Designing a nanobody against an ankyrin repeat protein

Our target is an ankyrin repeat domain-containing protein from Actinomycetes.

Here is its sequence: MAEPDLSVLRERAANGDQTAIDILIELAGERGDMDELRGLAENGSSDAADQLIEVATELGDLGELRRLADGGNITAAEQLRELTEE

And here is the starting nanobody: EVQLLESGGGEVQPGGSLRLSCAASGFSISYRLMSWYRQAPGKQREWVSTIVNNNLTKYAESVKGRFTISRDNAKNTLYLQMSSLRAEDTAVYYCARRRFTRRGGRLRAYNVWGQGTLVTVKP

This is the structural model for those sequences.
Amino acid sequence: MAEPDLSVLRERAANGDQTAIDILIELAGERGDMDELRGLAENGSSDAADQLIEVATELGDLGELRRLADGGNITAAEQLRELTEE
Amino acid sequence: EVQLLESGGGEVQPGGSLRLSCAASGFSISYRLMSWYRQAPGKQREWVSTIVNNNLTKYAESVKGRFTISRDNAKNTLYLQMSSLRAEDTAVYYCARRRFTRRGGRLRAYNVWGQGTLVTVKP
């Protein structure tokens, strides 16, 4: 399977192309690329934020969950609580 | 067509070792988040381990120090090296990749599974 050109997709996403944004979220989620998901979430994508929480939870990244919880994300706070009980 | 085929399961004595393989076809495992899950009889499927790259691997607490996830990108194959096996490790083991679908206007992640390979740890 051919890999898409990320630089082109990122340029399109920066210009508001929703299709490029969706492709980037899917690729980042499939790759566990939290940096990409974070950038997309900071630019307003709720889908990216959801995927960032899912990936961070799976990888046990407490720092990422704490940053999201401190910013008011209730789901991230709940996931952080569940992971720290152990 | 996307397929995952697990192999390497079998019967082993407590304290023994097995290496599970997951051959992927229809996509490249390079740079992808890949995971192992397991399901014991009568229980829900549970997460075992995830690999993102050679430097980022994660393990369920119950298997830390005993299991090692790895992959060979040239063979497009994911591995789980299991050691110090216990009766509690008896399960069908599945490899998994993350996929996406759009439901109700939202992207939703789900796992694609292989058929599984049975590991039985005997007394």

Every structure and outcome we discuss is computed, and none is measured in an experiment.

We begin with p.Gly26Arg in the binder's CDR1, numbering sequentially along each chain. The glycine has no lasting contact with the target. The modelled interface improves, so we keep the substitution. The arginine has no lasting contact either, which leaves the gain unexplained.

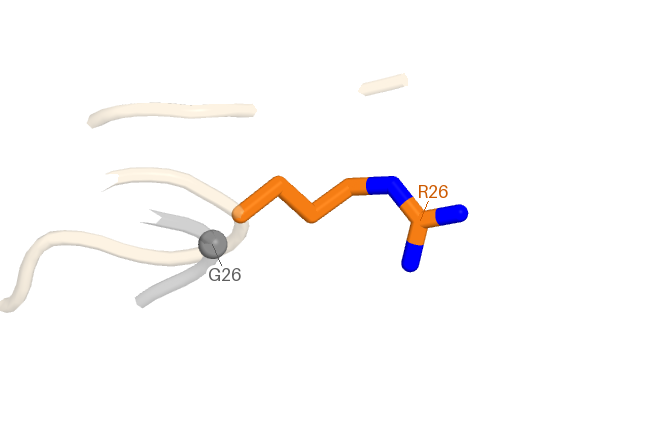
Here is p.Gly26Arg, old residue gray and new orange, with no target residue (blue in these close-ups) near enough to draw. These views use one predicted model apiece and draw its polar contacts as dashes; the text counts only contacts that most of the models share.

Next comes p.Arg32Thr, replacing a CDR1 arginine that forms a salt bridge with target Glu30. The variant scores about level with the best design so far, and arginine stays. Threonine only grazes target Glu30 and Arg31, so that bridge appears dispensable.

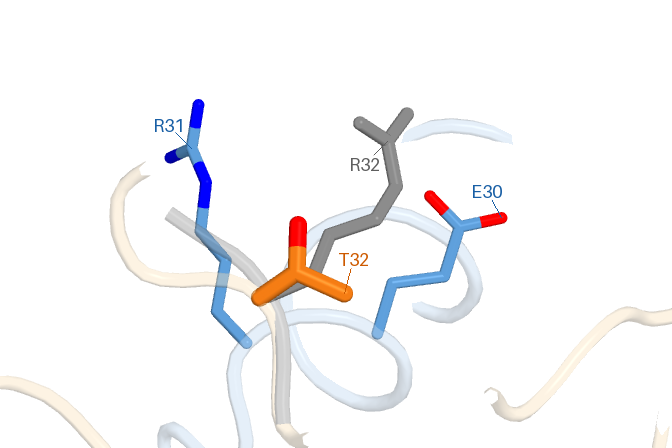
We see p.Arg32Thr beside target Glu30 and Arg31.

In CDR3, p.Phe100Leu replaces a ring lying against target Glu26, Gly29, Glu30 and Gln51. The result is a large predicted gain, and we carry it forward. Leucine keeps the contacts with Glu26 and Gln51. Elsewhere, binder Asn53 gains a backbone hydrogen bond with target Arg31, although hydrogen bonds to target Glu58 and a salt bridge to Asp22 disappear. Perhaps leucine's shape lets the nanobody settle more comfortably against the helices.

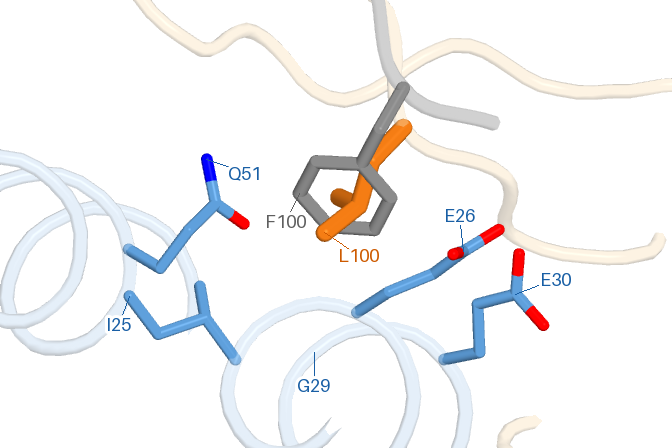
This is p.Phe100Leu among target Ile25, Glu26, Gly29, Glu30 and Gln51.

Round four combines p.Leu33Lys, p.Val52Glu, p.Arg102Tyr and p.Leu107Asn. In CDR1, Leu33 shares a backbone hydrogen bond with target Glu30 and touches Arg31 and Gly32. In CDR2, Val52 rests on target Gly32 and Leu59. In CDR3, Arg102 pairs with target Asp47, while Leu107 meets target Asp47 and Gln51. Predicted affinity falls steeply, and no reliable pose emerges. Making hydrophobic contacts polar while removing a salt bridge could be responsible, but we cannot single out one substitution.

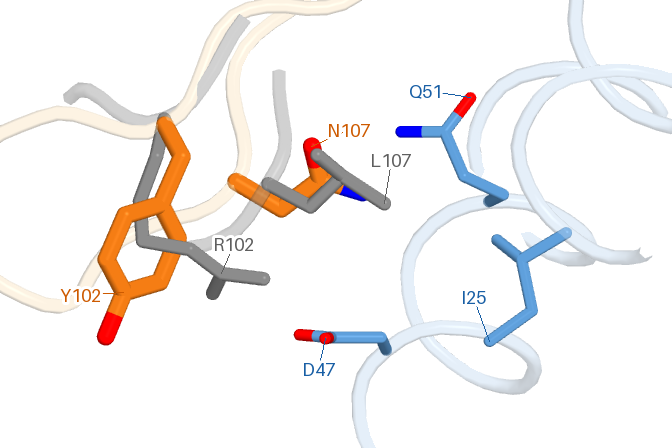
Overlaid on the earlier pose, p.Leu107Asn and p.Arg102Tyr appear with target Ile25, Asp47 and Gln51.

Now take p.Ser30Phe, p.Leu33Thr, p.Arg106Asn and p.Arg108Lys together. Binder Ser30 brushes target Glu3, and binder Leu33 lies along target Glu30 to Gly32. The two CDR3 arginines pair with target Asp50 and Glu54, respectively. This scores far below the best design so far. The binder's placement is uncertain, so weaker charge pairing is only one possible cause.

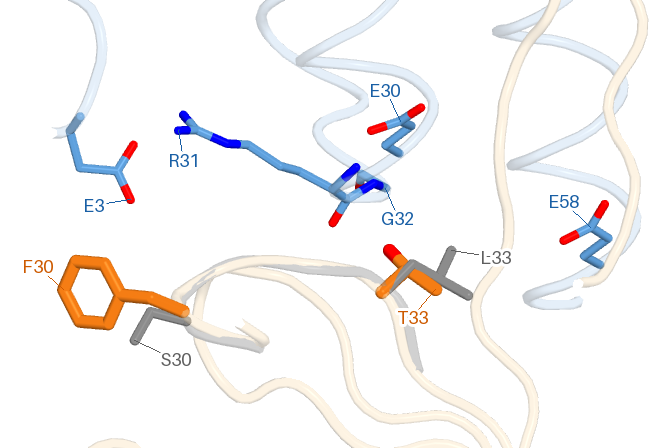
On the earlier pose, we see p.Leu33Thr and p.Ser30Phe near target Glu3, Glu30, Arg31 and Glu58.

Round six brings p.Leu33Asn, p.Arg97Tyr, p.Leu107His and p.Arg108Tyr. The binder's leucines sit against target Glu30 to Gly32 and against Asp47 and Gln51. Its Arg97 skims target Glu30, and its Arg108 bridges to target Glu54. The modelled interface deteriorates badly, leaving no dependable pose. Losing both hydrophobic packing and positive charge plausibly hurts on this acidic surface.

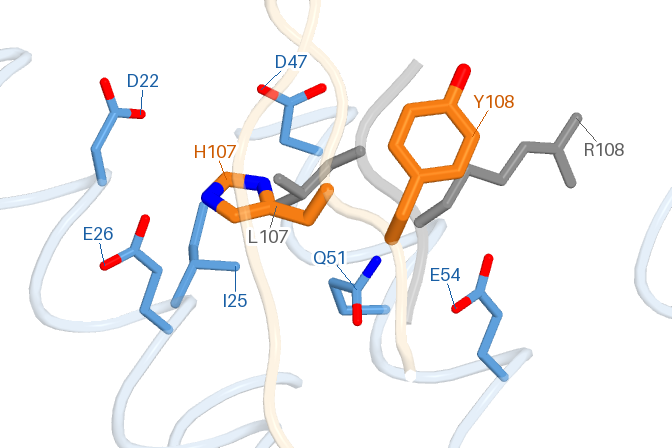
Here p.Leu107His and p.Arg108Tyr appear with target Asp22, Ile25, Asp47, Gln51 and Glu54.

What about p.Leu100His alone? The leucine touches target Glu26 and Gln51. We get a large predicted loss, and the new contacts cannot be read with confidence. A flat, polar ring may be a poor match for the space leucine occupies.

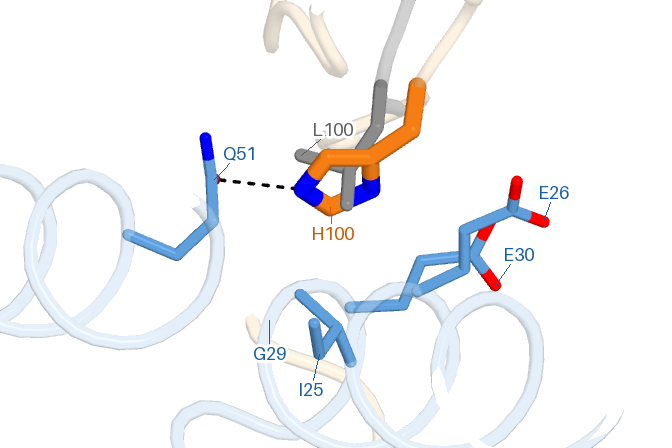
Target Ile25, Glu26, Gly29, Glu30 and Gln51 surround p.Leu100His.

With p.Leu33Asp, we change only the leucine beside target Glu30, Arg31 and Gly32. Predicted affinity falls sharply, with no trustworthy pose. A likely reason is repulsion between the new carboxylate and nearby target Glu30 and Glu58.

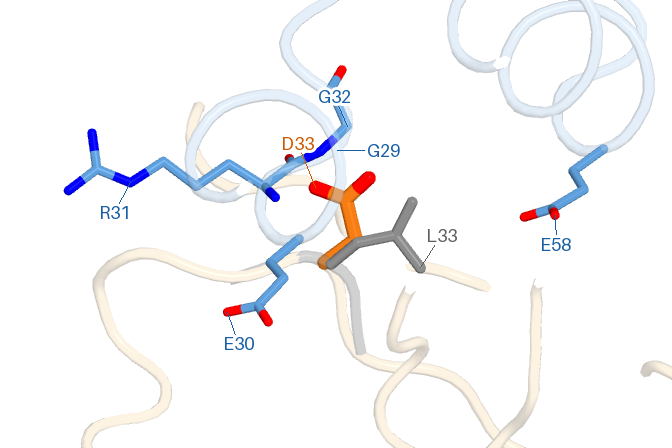
The earlier pose places p.Leu33Asp beside target Gly29 to Gly32 and Glu58.

Round nine joins p.Arg32Gln, p.Leu33Tyr, p.Arg102Tyr and p.Ala109Arg. Binder Arg32 sits near the similarly charged target Arg31, which binder Leu33 also touches. Binder Arg102 pairs with target Asp47, and binder Ala109 makes a backbone hydrogen bond to target Glu54. The combination scores far below the best design so far. Without a credible pose, we cannot say which substitution does the damage.

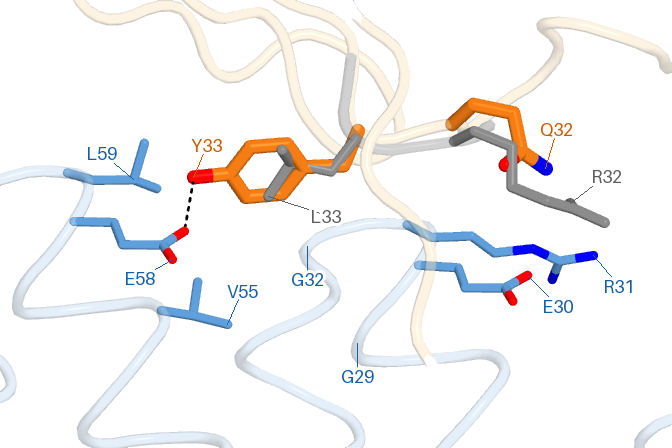
We see p.Leu33Tyr and p.Arg32Gln with target Gly29 to Gly32, Val55, Glu58 and Leu59.

Next, p.Leu107Met replaces the CDR3 leucine resting on target Asp47 and Gln51. Predicted affinity is essentially unchanged, and leucine stays. Methionine keeps those contacts and also reaches target Asp22 and Ile25, but binder Arg108 and Ala109 let go of target Glu54. These changes may simply cancel.

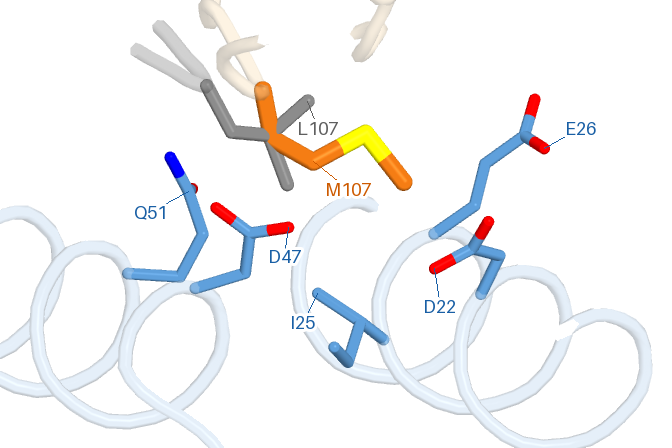
This is p.Leu107Met with target Asp22, Ile25, Glu26, Asp47 and Gln51.

In round eleven, p.Leu100Ile swaps the leucine against target Glu26 and Gln51 for its isomer. The predicted loss is large. Isoleucine actually adds contacts with target Gly29 and Glu30, and binder Arg102 regains target Asp22, while binder Arg108 loses target Glu54. These contacts hardly explain such a drop. Branching closer to the backbone may strain the loop.

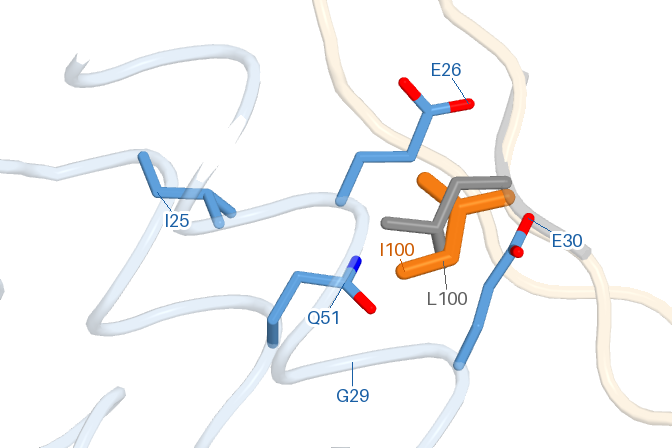
Here p.Leu100Ile sits among target Ile25, Glu26, Gly29, Glu30 and Gln51.

Now consider p.Leu33Tyr by itself, again replacing the leucine along target Glu30 to Gly32. Predicted affinity rises, and this becomes the best design so far. Tyrosine preserves the backbone bond with target Glu30, touches Arg31, Glu58 and Leu59, and hydrogen bonds to Glu58. Its ring probably supplies reach, and its hydroxyl a partner for the acid. The loss in round nine therefore seems to depend on the accompanying substitutions.

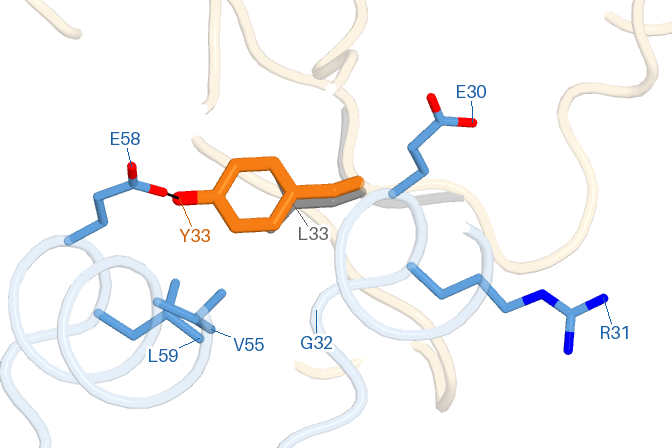
We see p.Leu33Tyr with target Glu30 to Gly32, Val55, Glu58 and Leu59.

Round thirteen combines p.Ser28Thr, p.Tyr31Gly, p.Val52Leu and p.Asn53Tyr. In CDR1, Ser28 grazes target Glu3 and Tyr31 leans on target Arg31. In CDR2, Val52 touches target Leu59, and Asn53 hydrogen bonds with target Asp33 and the Arg31 backbone. The modelled interface improves, and all four go forward.

The new Thr28 and Gly31 make little or no contact. Binder Leu52 stays on target Leu59, while binder Tyr53 keeps the backbone bond and covers target Arg31 to Asp33. Binder Tyr33 now reaches target Gly32 and Val55, and target Glu58 gains a hydrogen bond from framework Tyr37 but loses its salt bridge with binder Arg98. Better CDR2 packing is plausible, though no substitution is isolated.

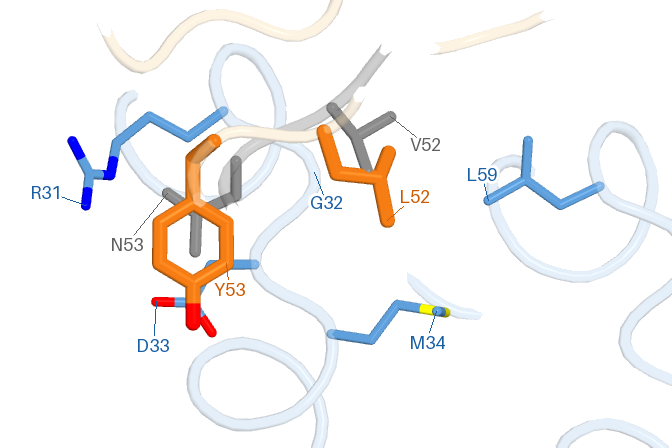
Here are p.Asn53Tyr and p.Val52Leu beside target Arg31 to Met34 and Leu59.

Then p.Tyr33Lys replaces the ring that touches target Arg31, Gly32, Val55 and Leu59 and hydrogen bonds to Glu58. It scores below the best design so far. Lysine forms salt bridges with target Glu54 and Glu58, but the pose shifts. Framework Tyr37 loses its bond to target Glu58, and framework Trp47 leaves target Glu58 and Leu59. Charge pairing apparently cannot repay the lost packing.

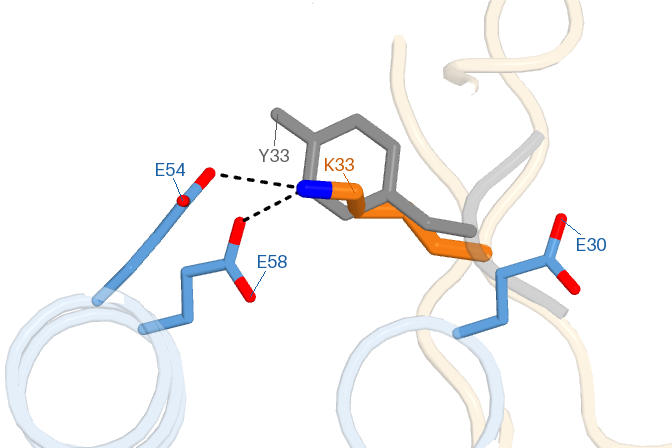
With the old binder laid onto the new pose, p.Tyr33Lys appears beside target Glu30, Glu54 and Glu58.

In CDR3, p.Arg99Tyr replaces an arginine paired with target Glu30. Predicted affinity holds roughly steady, and we keep arginine. Tyrosine only brushes that glutamate, suggesting again that a salt bridge to it adds little.

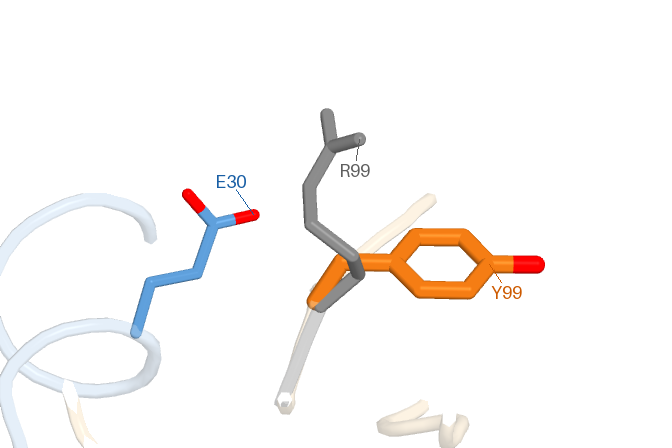
This is p.Arg99Tyr next to target Glu30.

With p.Tyr33Glu, we replace the tyrosine spanning from target Glu30 to Glu58 and Leu59. The modelled interface deteriorates severely, and the binder cannot be placed reliably. As with aspartate, we can suspect repulsion from the target's acids, here compounded by losing the ring.

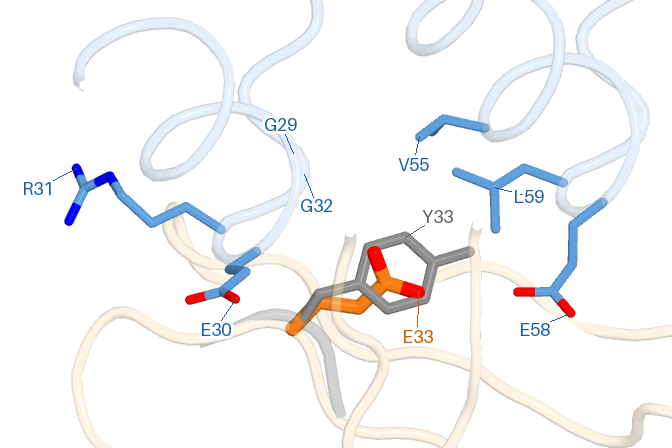
On the earlier pose, p.Tyr33Glu lies near target Gly29 to Gly32, Val55, Glu58 and Leu59.

So the best design overall comes from round thirteen, and its modelled interface scores far above the start. It carries p.Gly26Arg, p.Ser28Thr, p.Tyr31Gly, p.Leu33Tyr, p.Val52Leu, p.Asn53Tyr and p.Phe100Leu.

Here is its sequence: EVQLLESGGGEVQPGGSLRLSCAASRFTISGRYMSWYRQAPGKQREWVSTILYNNLTKYAESVKGRFTISRDNAKNTLYLQMSSLRAEDTAVYYCARRRLTRRGGRLRAYNVWGQGTLVTVKP

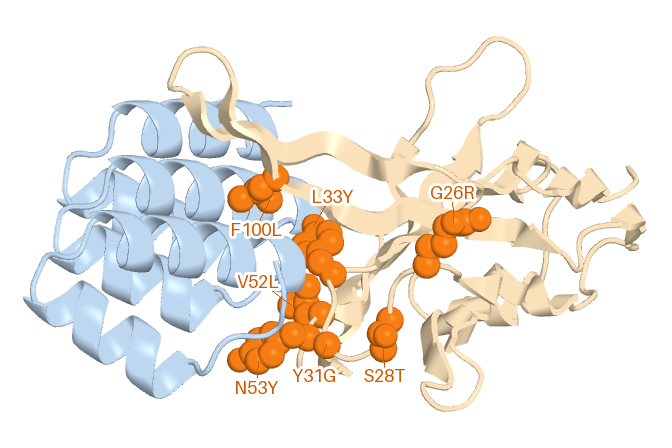
The whole complex shows the target in pale blue and the binder in pale orange, with substituted side chains as orange spheres.

What does this target want from a binder? Most clearly, the predictions favor leucine at binder position 100, against target Glu26, Gly29, Glu30 and Gln51, and tyrosine at binder position 33, reaching from the target's Glu30 backbone to Glu58. In the favored model, binder Trp47, Thr50, Leu52 and Lys58 gather around target Leu59, and binder Tyr53 covers target Arg31 to Asp33. Binder Arg98 pairs with target Glu54, and binder Arg102 with target Asp22 and Asp47, though neither is tested alone. Binder position 107 accepts hydrophobic leucine or methionine.

The predictions argue against phenylalanine, histidine or isoleucine at binder position 100, against lysine and especially acids at 33, and against stripping several hydrophobic contacts and arginines at once. Even on this acidic surface, they favor a side chain that fits over one that merely adds a salt bridge.